Antibody variants against a single-stranded DNA-binding protein

The target is the single-stranded DNA-binding protein from Chlamydiota: MVALNKVMIAGRLTRKPELRKTPNGASVTDLLIALNREFTTSAGEKQQEVCFVDVVVWGRLAENCTNHLDISSPVLVEGRLQLDVWEGKEGDKRCKLRVAAERVQFLEKLDRKNSQEENDALAESYVLN

The starting antibody Fv, with VH and VL each numbered sequentially: VH: EVQLVQSGAEVKKPGESLKISCKGSGYTDNIYGIAWVRQMPGKGLEWMGMILPELDIIRYSPSFQGQVTISADKSITTAYLQWSSLKASDTAMYYCARAEPDKEYALQYWGQGTLVTVSS VL: DIVMTQTPLSSPVTLGQPASISCRSSQSLLNYNGDYALSWLQQRPGQPPRLLIYKGDERFSGVPDRFSGSGAGTDFTLKISRVEAEDVGVYYCMQSLGNRATFGGGTKVEIK

Co-folded model of the target and the binder:
């Protein structure tokens, strides 16, 4: 069986992440990341496209994210797609694609003067066990 | 509480430029959008476009692309709607409204409106 | 372009009786987050609109519980369980799927 499920995205947080604890004490947080794309249409008009991606983060990485990230913080996320499926109140089928994070790299907010110096502001992702 | 206060009513002639404002207060730490909505006299609501100032993202309805400019000044929490050359058909009430991505861009809070009258 | 169709255009209602407003979209409003990108607004005479319902069925803060939203897919309903004099106005549904929004044509609720 052929199976590859890898995602790599970089974008900015839409809000400050909040840490949660499961009943057995595991840390978890969610990152809502805005991914911007700027392009020019065939008619020569500049356009922007935005995608919002929900990322679930576990363990010490979740704690690091909540301690260091804030609204507009830039991040690079590596992980896998995870599909959640449930039934809504009307009996309708609902689904949500999320990224289950394996690594989160903290990127420093750039200004033009300091961009080279800040490329290495890093936190390593942790393998979620 | 979030409040949106718009600039006052405007009376203009065709061909004139105009920039109206929407100043916010009571904001939280969430990413937000400011949408502009037109209501022509006796008509329904029309979504013109939206800006997300923190992300430098602007979206226009196809009907308004190229007809108006939406902008913001983050330092004073103010969004703008502007025309380079007004037409009589631009006579309408213009609302700003705050939206959040977390509520699927529902328009949670509204300004009081700015009446723009364009006549010879 | 997502077309939003509201019915009825006008809903005269006896005070204290229920009202029901329908909104149909030209395509499903379910997003990939599992939420419906559908909201309901009220515009009282001479006032700006205000939000009543978001995500199809979530009541916004400060909205009386006589207002409720329901529906799925392309078909959505706003109900007012007991209409009060202050509920007179025009009601709009709005889809906000993707990068652009559109409104329904509006439904005028009035006391007969």
């Amino acid at each position: 069986m052929v199976a590859l499920n890898k995602v790599m995205i970089a974008g900015r947080l839409t809000r400050k992440p909040e840490l949660r604890k499961t009943p057995n004490g595991a840390s978890v947080t969610d990152l809502l990341i805005a991914l911007n794309r700027e392009f020019t249409t065939s008619a020569g008009e500049k356009q922007q496209e935005v995608c919002f991606v929900d990322v679930v983060v576990w363990g010490r990485l979740a704690e690091n994210c909540t301690n260091h990230l804030d609204i507009s913080s830039p991040v690079l996320v590596e992980g896998r797609l995870q599909l959640d499926v449930w039934e809504g109140k009307e009996g309708d089928k609902r689904c949500k694609l999320r990224v289950a994070a394996e690594r989160v790299q903290f990127l420093e907010k750039l200004d033009r003067k300091n961009s080279q110096e800040e490329n290495d502001a890093l936190a390593e992702s942790y393998v979620l066990n | 509480e979030v409040q949106l206060v718009q600039s006052g009513a405007e009376v203009k002639k065709p061909g004139e430029s105009l920039k109206i404002s929407c100043k916010g207060s009571g904001y939280t730490d969430n990413i937000y959008g400011i949408a502009w909505v037109r209501q022509m006299p006796g008509k329904g609501l029309e979504w013109m476009g939206m800006i997300l100032p923190e992300l430098d993202i602007i979206r226009y309805s196809p009907s308004f692309q190229g007809q108006v400019t939406i902008s913001a000044d983050k330092s004073i929490t103010t969004a703008y709607l502007q025309w380079s050359s007004l037409k009589a058909s631009d006579t309408a009430m213009y609302y700003c409204a705050r939206a959040e991505p977390d509520k699927e861009y529902a328009l949670q809070y509204w300004g009081q409106g700015t009446l723009v009258t364009v006549s010879s | 372009d997502i077309v939003m169709t509201q019915t009825p255009l006008s809903s005269p209602v006896t005070l204290g009786q229920p009202a029901s407003i329908s909104c149909r979209s030209s395509q499903s409003l379910l997003n990939y987050n599992g939420d419906y990108a559908l909201s309901w607004l009220q515009q009282r005479p001479g006032q700006p609109p205000r939000l009543l319902i978001y995500k199809g069925d979530e009541r916004f803060s400060g909205v009386p519980d006589r207002f409720s939203g329901s529906g799925a897919g392309t078909d959505f309903t706003l109900k007012i369980s007991r209409v009060e004099a202050e509920d007179v106005g025009v009601y709009y549904c709005m889809q906000s799927l993707g990068n652009r929004a559109t409104f329904g044509g509006g439904t005028k609720v009035e006391i007969k």

All structures and binding outcomes here are computed predictions, and none has been checked by experiment.

1. What do VH I31A, I57R and Y105N do to the starting design? Prediction: The variant is a much poorer predicted binder, and the start remains the incumbent, or best design so far. Originally, VH I31 rests against target T14 and I71, VH I57 against target N36 and V50, and VH Y105 against target F52. The variant cannot be placed reliably. Losing nonpolar surface from all three VH binding loops may be the cause.

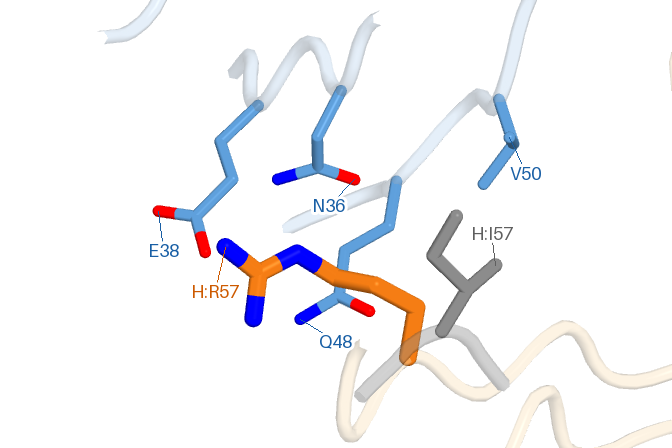
VH I57R near target N36, E38, Q48 and V50, with the old side chain gray, the new one orange and target residues blue. In every panel, a dashed line is a polar contact in that particular model; only those that persist from model to model count as bonds in the text.

2. How does VH I31Y fare alongside VL Y36H? Prediction: Predicted binding is greatly reduced. In the incumbent, VL Y36 hydrogen-bonds to target D92 and lies against target R94. Histidine may be too short to do both, while tyrosine may crowd the spot VH I31 fills beside target T14. With no dependable model of the complex, both explanations are guesses.

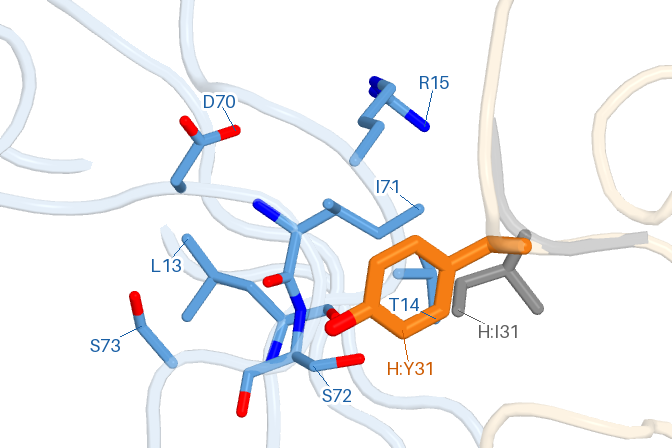
VH I31Y overlaid on the earlier design's pose, near target T14, R15, I71 and S72.

3. What follows from VL L29V with N33G? Prediction: The modelled interaction gets weaker. Both residues lie in CDR-L1, where L29 makes no lasting target contact and N33 leans on target K96. Glycine removes that side chain and may loosen the loop, although the variant's position on the target is uncertain.

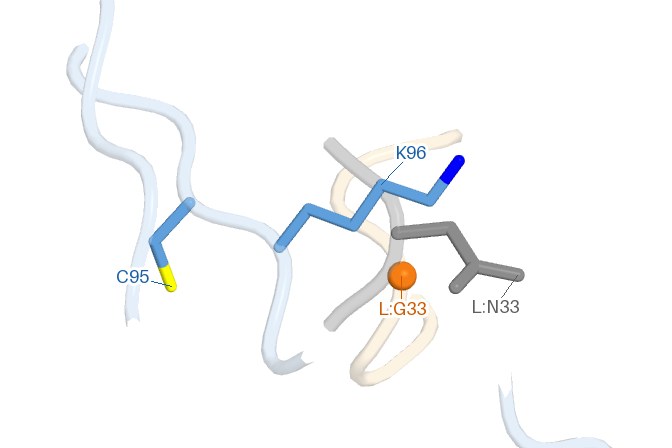
VL N33G with target C95 and K96.

4. What does VH N30T do on its own? Prediction: Predicted binding is greatly improved, and this variant becomes the incumbent. In CDR-H1, asparagine only grazes target T14, R15 and I71, whereas threonine hydrogen-bonds to the T14 backbone and sits against R15. Neighbouring VH D29 gains a salt bridge to target R15, though VL Y32 loses its hydrogen bond to the target F52 backbone. A compact side chain with a hydroxyl seems to suit this target loop.

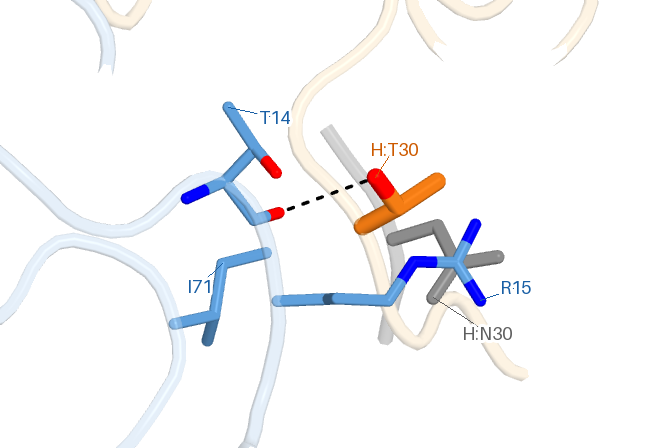
VH N30T with target T14, R15 and I71.

5. How do VH T30Y, K103L and A106S compare with the incumbent? Prediction: They make a poorer predicted binder. Tyrosine gives up threonine's hydrogen bond and merely brushes target T14 and I71. The VH D29 salt bridge disappears, as do the contacts of VH L55 with target A34 and N36. VH positions 103 and 106 have no stable target contact before or after, but could affect the shape of CDR-H3, so tyrosine cannot be singled out.

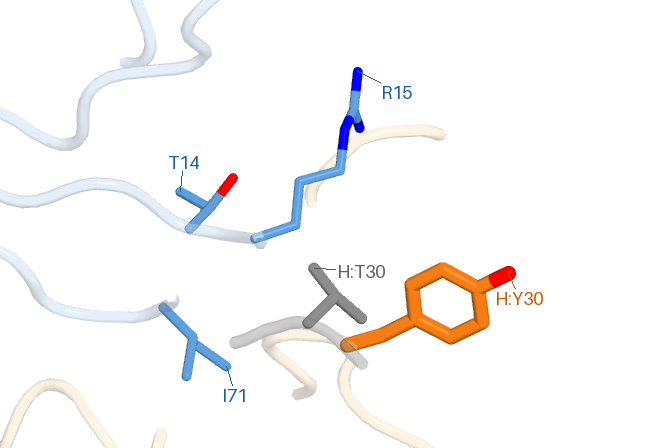
VH T30Y with target T14, R15 and I71.

6. What about VH T30D, I31Q and I57Y together? Prediction: The modelled interaction gets much weaker. No trustworthy pose emerges, so only the old contacts offer clues. Aspartate removes the hydroxyl that bonds to the target T14 backbone, glutamine puts a polar group where isoleucine meets target I71, and tyrosine may be too bulky beside target N36 and V50.

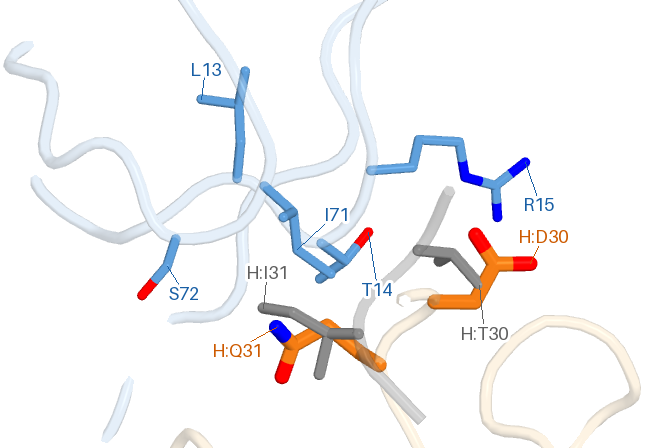
VH I31Q and T30D near target T14, R15 and I71.

7. What happens when VH T30Y is paired with VH Y105L? Prediction: The variant is a better predicted binder, and both mutations are carried forward. This time VH Y30 lies against target R15, though threonine's hydrogen bond and the VH D29 salt bridge are lost. At VH 105, a tyrosine that by now only skims target F52 becomes a leucine with no persistent contact. Elsewhere, VH R59 settles against target E49, and VL N99 meets target V50 and hydrogen-bonds to its backbone. The benefit may therefore be indirect.

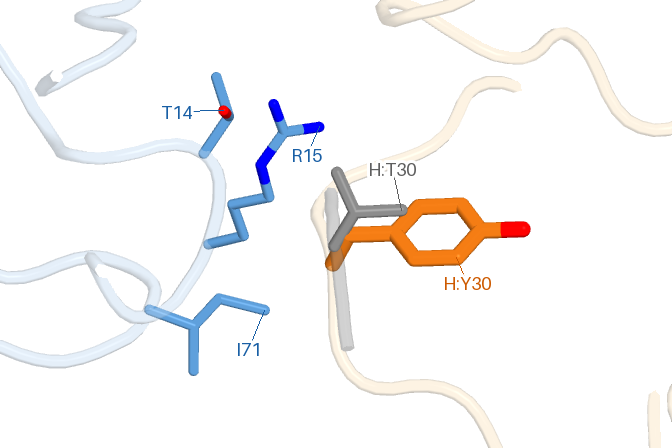
VH T30Y beside target T14, R15 and I71.

8. What is the effect of VH L55H alone? Prediction: Predicted binding is sharply reduced. This CDR-H2 leucine rests on target A34 while its backbone hydrogen-bonds to target N36. The histidine variant has no reliable placement, which suggests that a rigid, polar ring is a poor match for this patch of target strand.

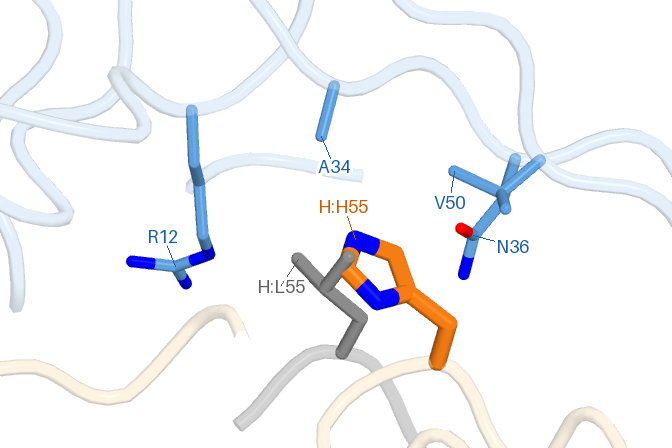
VH L55H with target R12, A34, N36 and V50.

9. Where do VH E54Q, VH L55V and VL Y36N leave the design? Prediction: It is a much poorer predicted binder. In the incumbent, VH E54 hydrogen-bonds to target S72, VH L55 covers target A34, and VL Y36 reaches target D92 and R94. Glutamine removes a charge, while valine and asparagine shorten the reach. The new contacts cannot be modelled with confidence, and any of the three could matter.

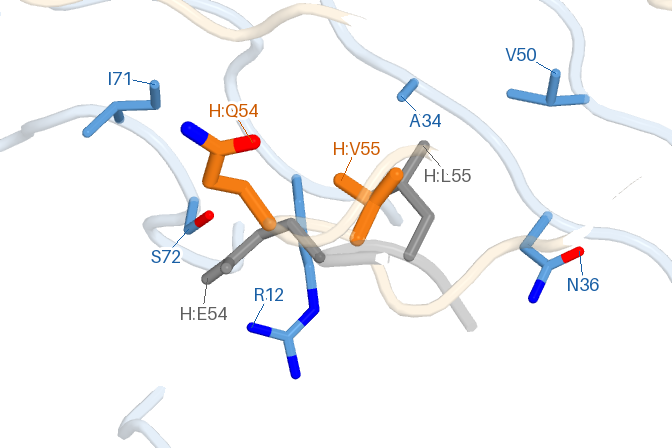
VH L55V and E54Q near target R12, A34, N36 and S72.

10. How does the design respond to VH R59I? Prediction: Predicted binding is essentially unchanged, and the incumbent stays. Arginine hydrogen-bonds to target Q47 and the Q48 backbone and lies along E49, while isoleucine hardly reaches Q48 and E49. Hydrogen bonds from VH E54 to target S72 and from VH L55 to target N36 also go. The contacts do not explain why these losses cost so little.

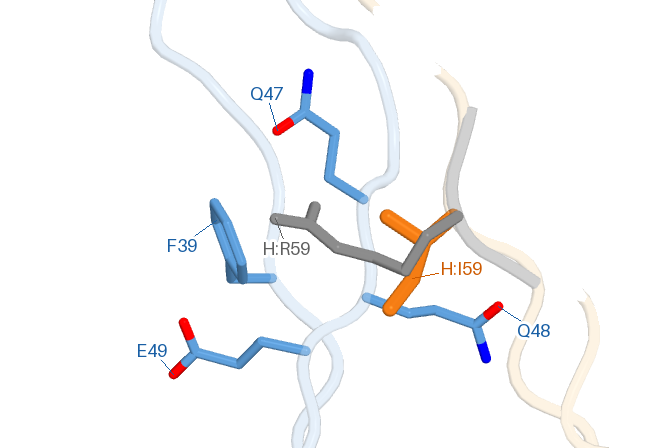
VH R59I with target F39, Q47, Q48 and E49.

11. What comes of combining VH I31Y with VL D57P? Prediction: The modelled interaction gets far weaker, with no dependable pose. Proline removes the salt bridge from VL D57 to target K89 and may distort CDR-L2. VH I31Y also appears in variant 2, hinting that a large ring fits badly by target T14 and I71, but neither variant isolates it.

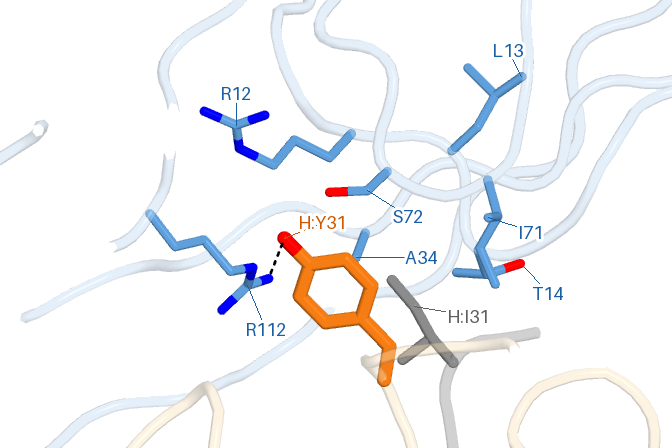
VH I31Y near target R12, T14, I71 and S72.

12. How do VH Y30T, VH I57V and VL G34F fare together? Prediction: Predicted binding is improved, making this the incumbent. VH T30 restores the hydrogen bond to the target T14 backbone, and VH 57 shifts from target N36 and V50 to Q48 and E49. At VL 34, glycine's backbone bond to target R94 gives way to a phenyl ring against target L83, C95 and K96. VH E54 trades target S72 for a salt bridge with R12, while VL Y36 loses its contacts. The added nonpolar contact plausibly helps, but the three mutations cannot be separated.

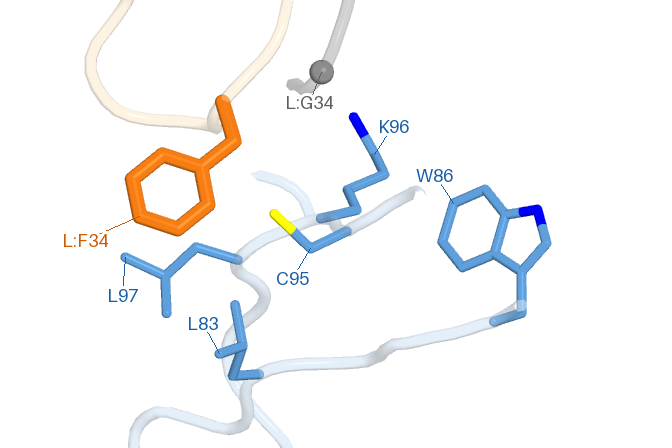
VL G34F with target L83, W86, C95, K96 and L97.

13. What results from VH V57I plus R59I? Prediction: The variant is a poorer predicted binder. VH I57 regains target N36 and V50, and its neighbours form backbone hydrogen bonds to target Q48. However, two salt bridges vanish: VH R59 with target E49, and VH E54 with target R12. The arginine lacks that bridge when variant 10 replaces it, so it may matter more now.

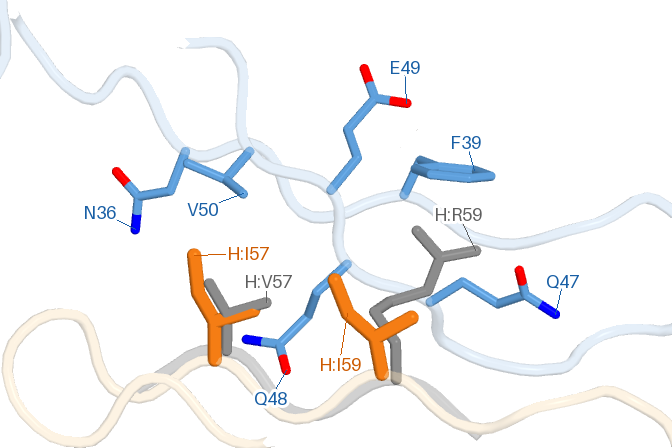
VH V57I and R59I near target N36, Q48, E49 and V50.

14. What do VH D29G, L55I and D56G bring? Prediction: Predicted binding is reduced. Isoleucine at VH 55 stays against target V50 and keeps the backbone bond to N36, but gives up A34 and F52. VH E54 also lets go of target R12. VH positions 29 and 56 make only glancing contact either way, though two glycines could leave their loops more flexible.

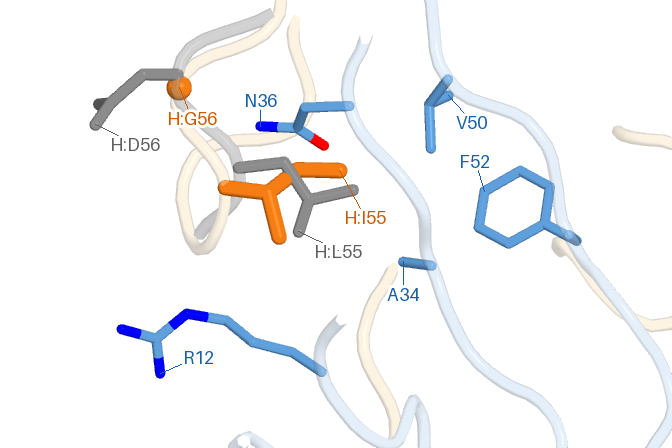
VH L55I and D56G near target A34, N36, V50 and F52.

15. What happens with VH L55M, VL F34M and VL D57R? Prediction: The modelled interaction gets stronger, and all three enter the incumbent. Flexible VH M55 spreads over target A34, L35, N36 and V50, keeping its backbone bond, while VL M34 retains only target C95. VL 57 swaps a salt bridge with target R94 for one with D92. That puts its positive charge near R94, perhaps offset by a new bridge from VL E58 to the same residue. VH L105 now meets target F52 as well. No single mutation can take the credit.

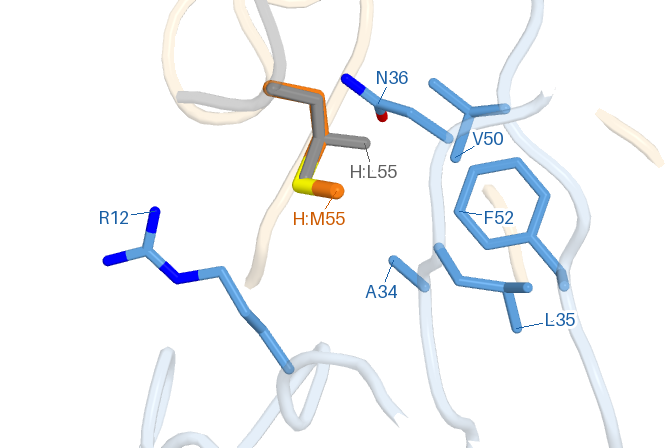
VH L55M near target A34, L35, N36 and V50.

16. How does a variant with VH L52I, VH M55L and VL D35W compare? Prediction: It is a poorer predicted binder. VH 52 loosens its hold on target V50, and leucine at VH 55 covers less of the strand than methionine. Tryptophan at VL 35 lies against target W86 and K96 but forfeits aspartate's salt bridge to K96. VH V57 and L105 also lose target V50 and F52, respectively. The new aromatic contact apparently does not make up for these losses.

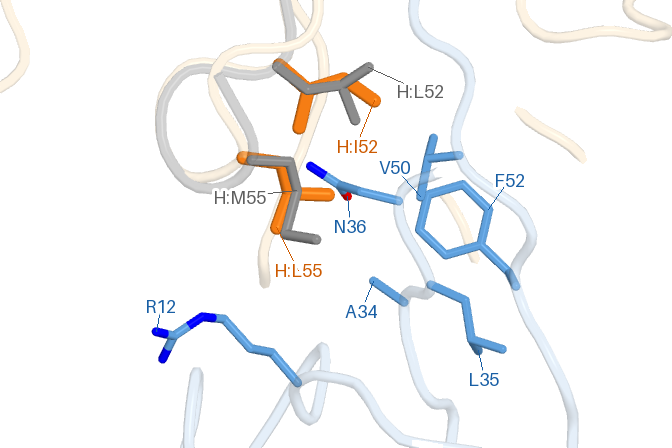
VH M55L and L52I near target A34, L35, V50 and F52.

17. What does the single mutation VH L105V do? Prediction: Predicted binding is greatly reduced, so leucine stays. It touches target F52, whereas the shorter valine finds no steady partner. VL Y32 also loses target F52, VH R59 its salt bridge to target E49, and VL N33 its backbone bond to target L97. With VH D102 newly contacting target T14, the whole antibody may have shifted.

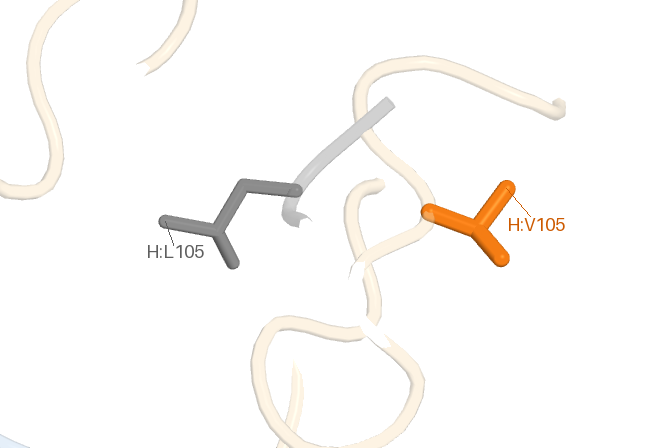
VH L105V with the old binder overlaid on the new pose and no target residue close enough to draw.

The best design overall is variant 15, a far better predicted binder than the start, carrying VH N30T, L55M, I57V and Y105L with VL G34M and D57R: VH: EVQLVQSGAEVKKPGESLKISCKGSGYTDTIYGIAWVRQMPGKGLEWMGMILPEMDVIRYSPSFQGQVTISADKSITTAYLQWSSLKASDTAMYYCARAEPDKELALQYWGQGTLVTVSS VL: DIVMTQTPLSSPVTLGQPASISCRSSQSLLNYNMDYALSWLQQRPGQPPRLLIYKGRERFSGVPDRFSGSGAGTDFTLKISRVEAEDVGVYYCMQSLGNRATFGGGTKVEIK

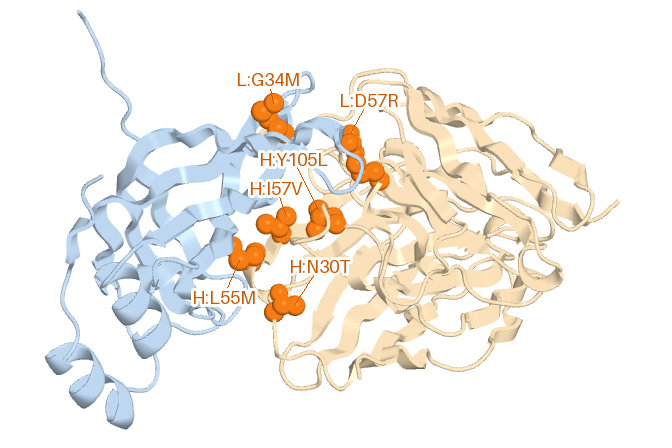
The whole final complex, with the target pale blue, the binder pale orange and side chains that differ from the start as orange spheres.

What does this target want from a binder? The predictions favor nonpolar cover for the target strands bearing A34, V50 and F52. Methionine or leucine serves at VH 55, supported by VH L52, V57, P101 and L105 and by VL Y32 and N99. At the target's T14 and R15 loop, they favor threonine at VH 30 for its hydrogen bond, the clearest single gain, beside VH I31 and an acidic VH D102.

Around this core, the favored designs place a hydrophobic VL 34 against target C95. The best also pairs VH R59 with target E49, VL D35 with target K96, VL R57 with target D92 and VL E58 with target R94, although the worth of each bridge is unresolved.

The predictions argue most directly against histidine at VH 55 and valine at VH 105. More tentatively, since the evidence comes from combined mutations, they discourage replacing VH I31, putting valine or isoleucine at VH 55, and adding glycines to the binding loops.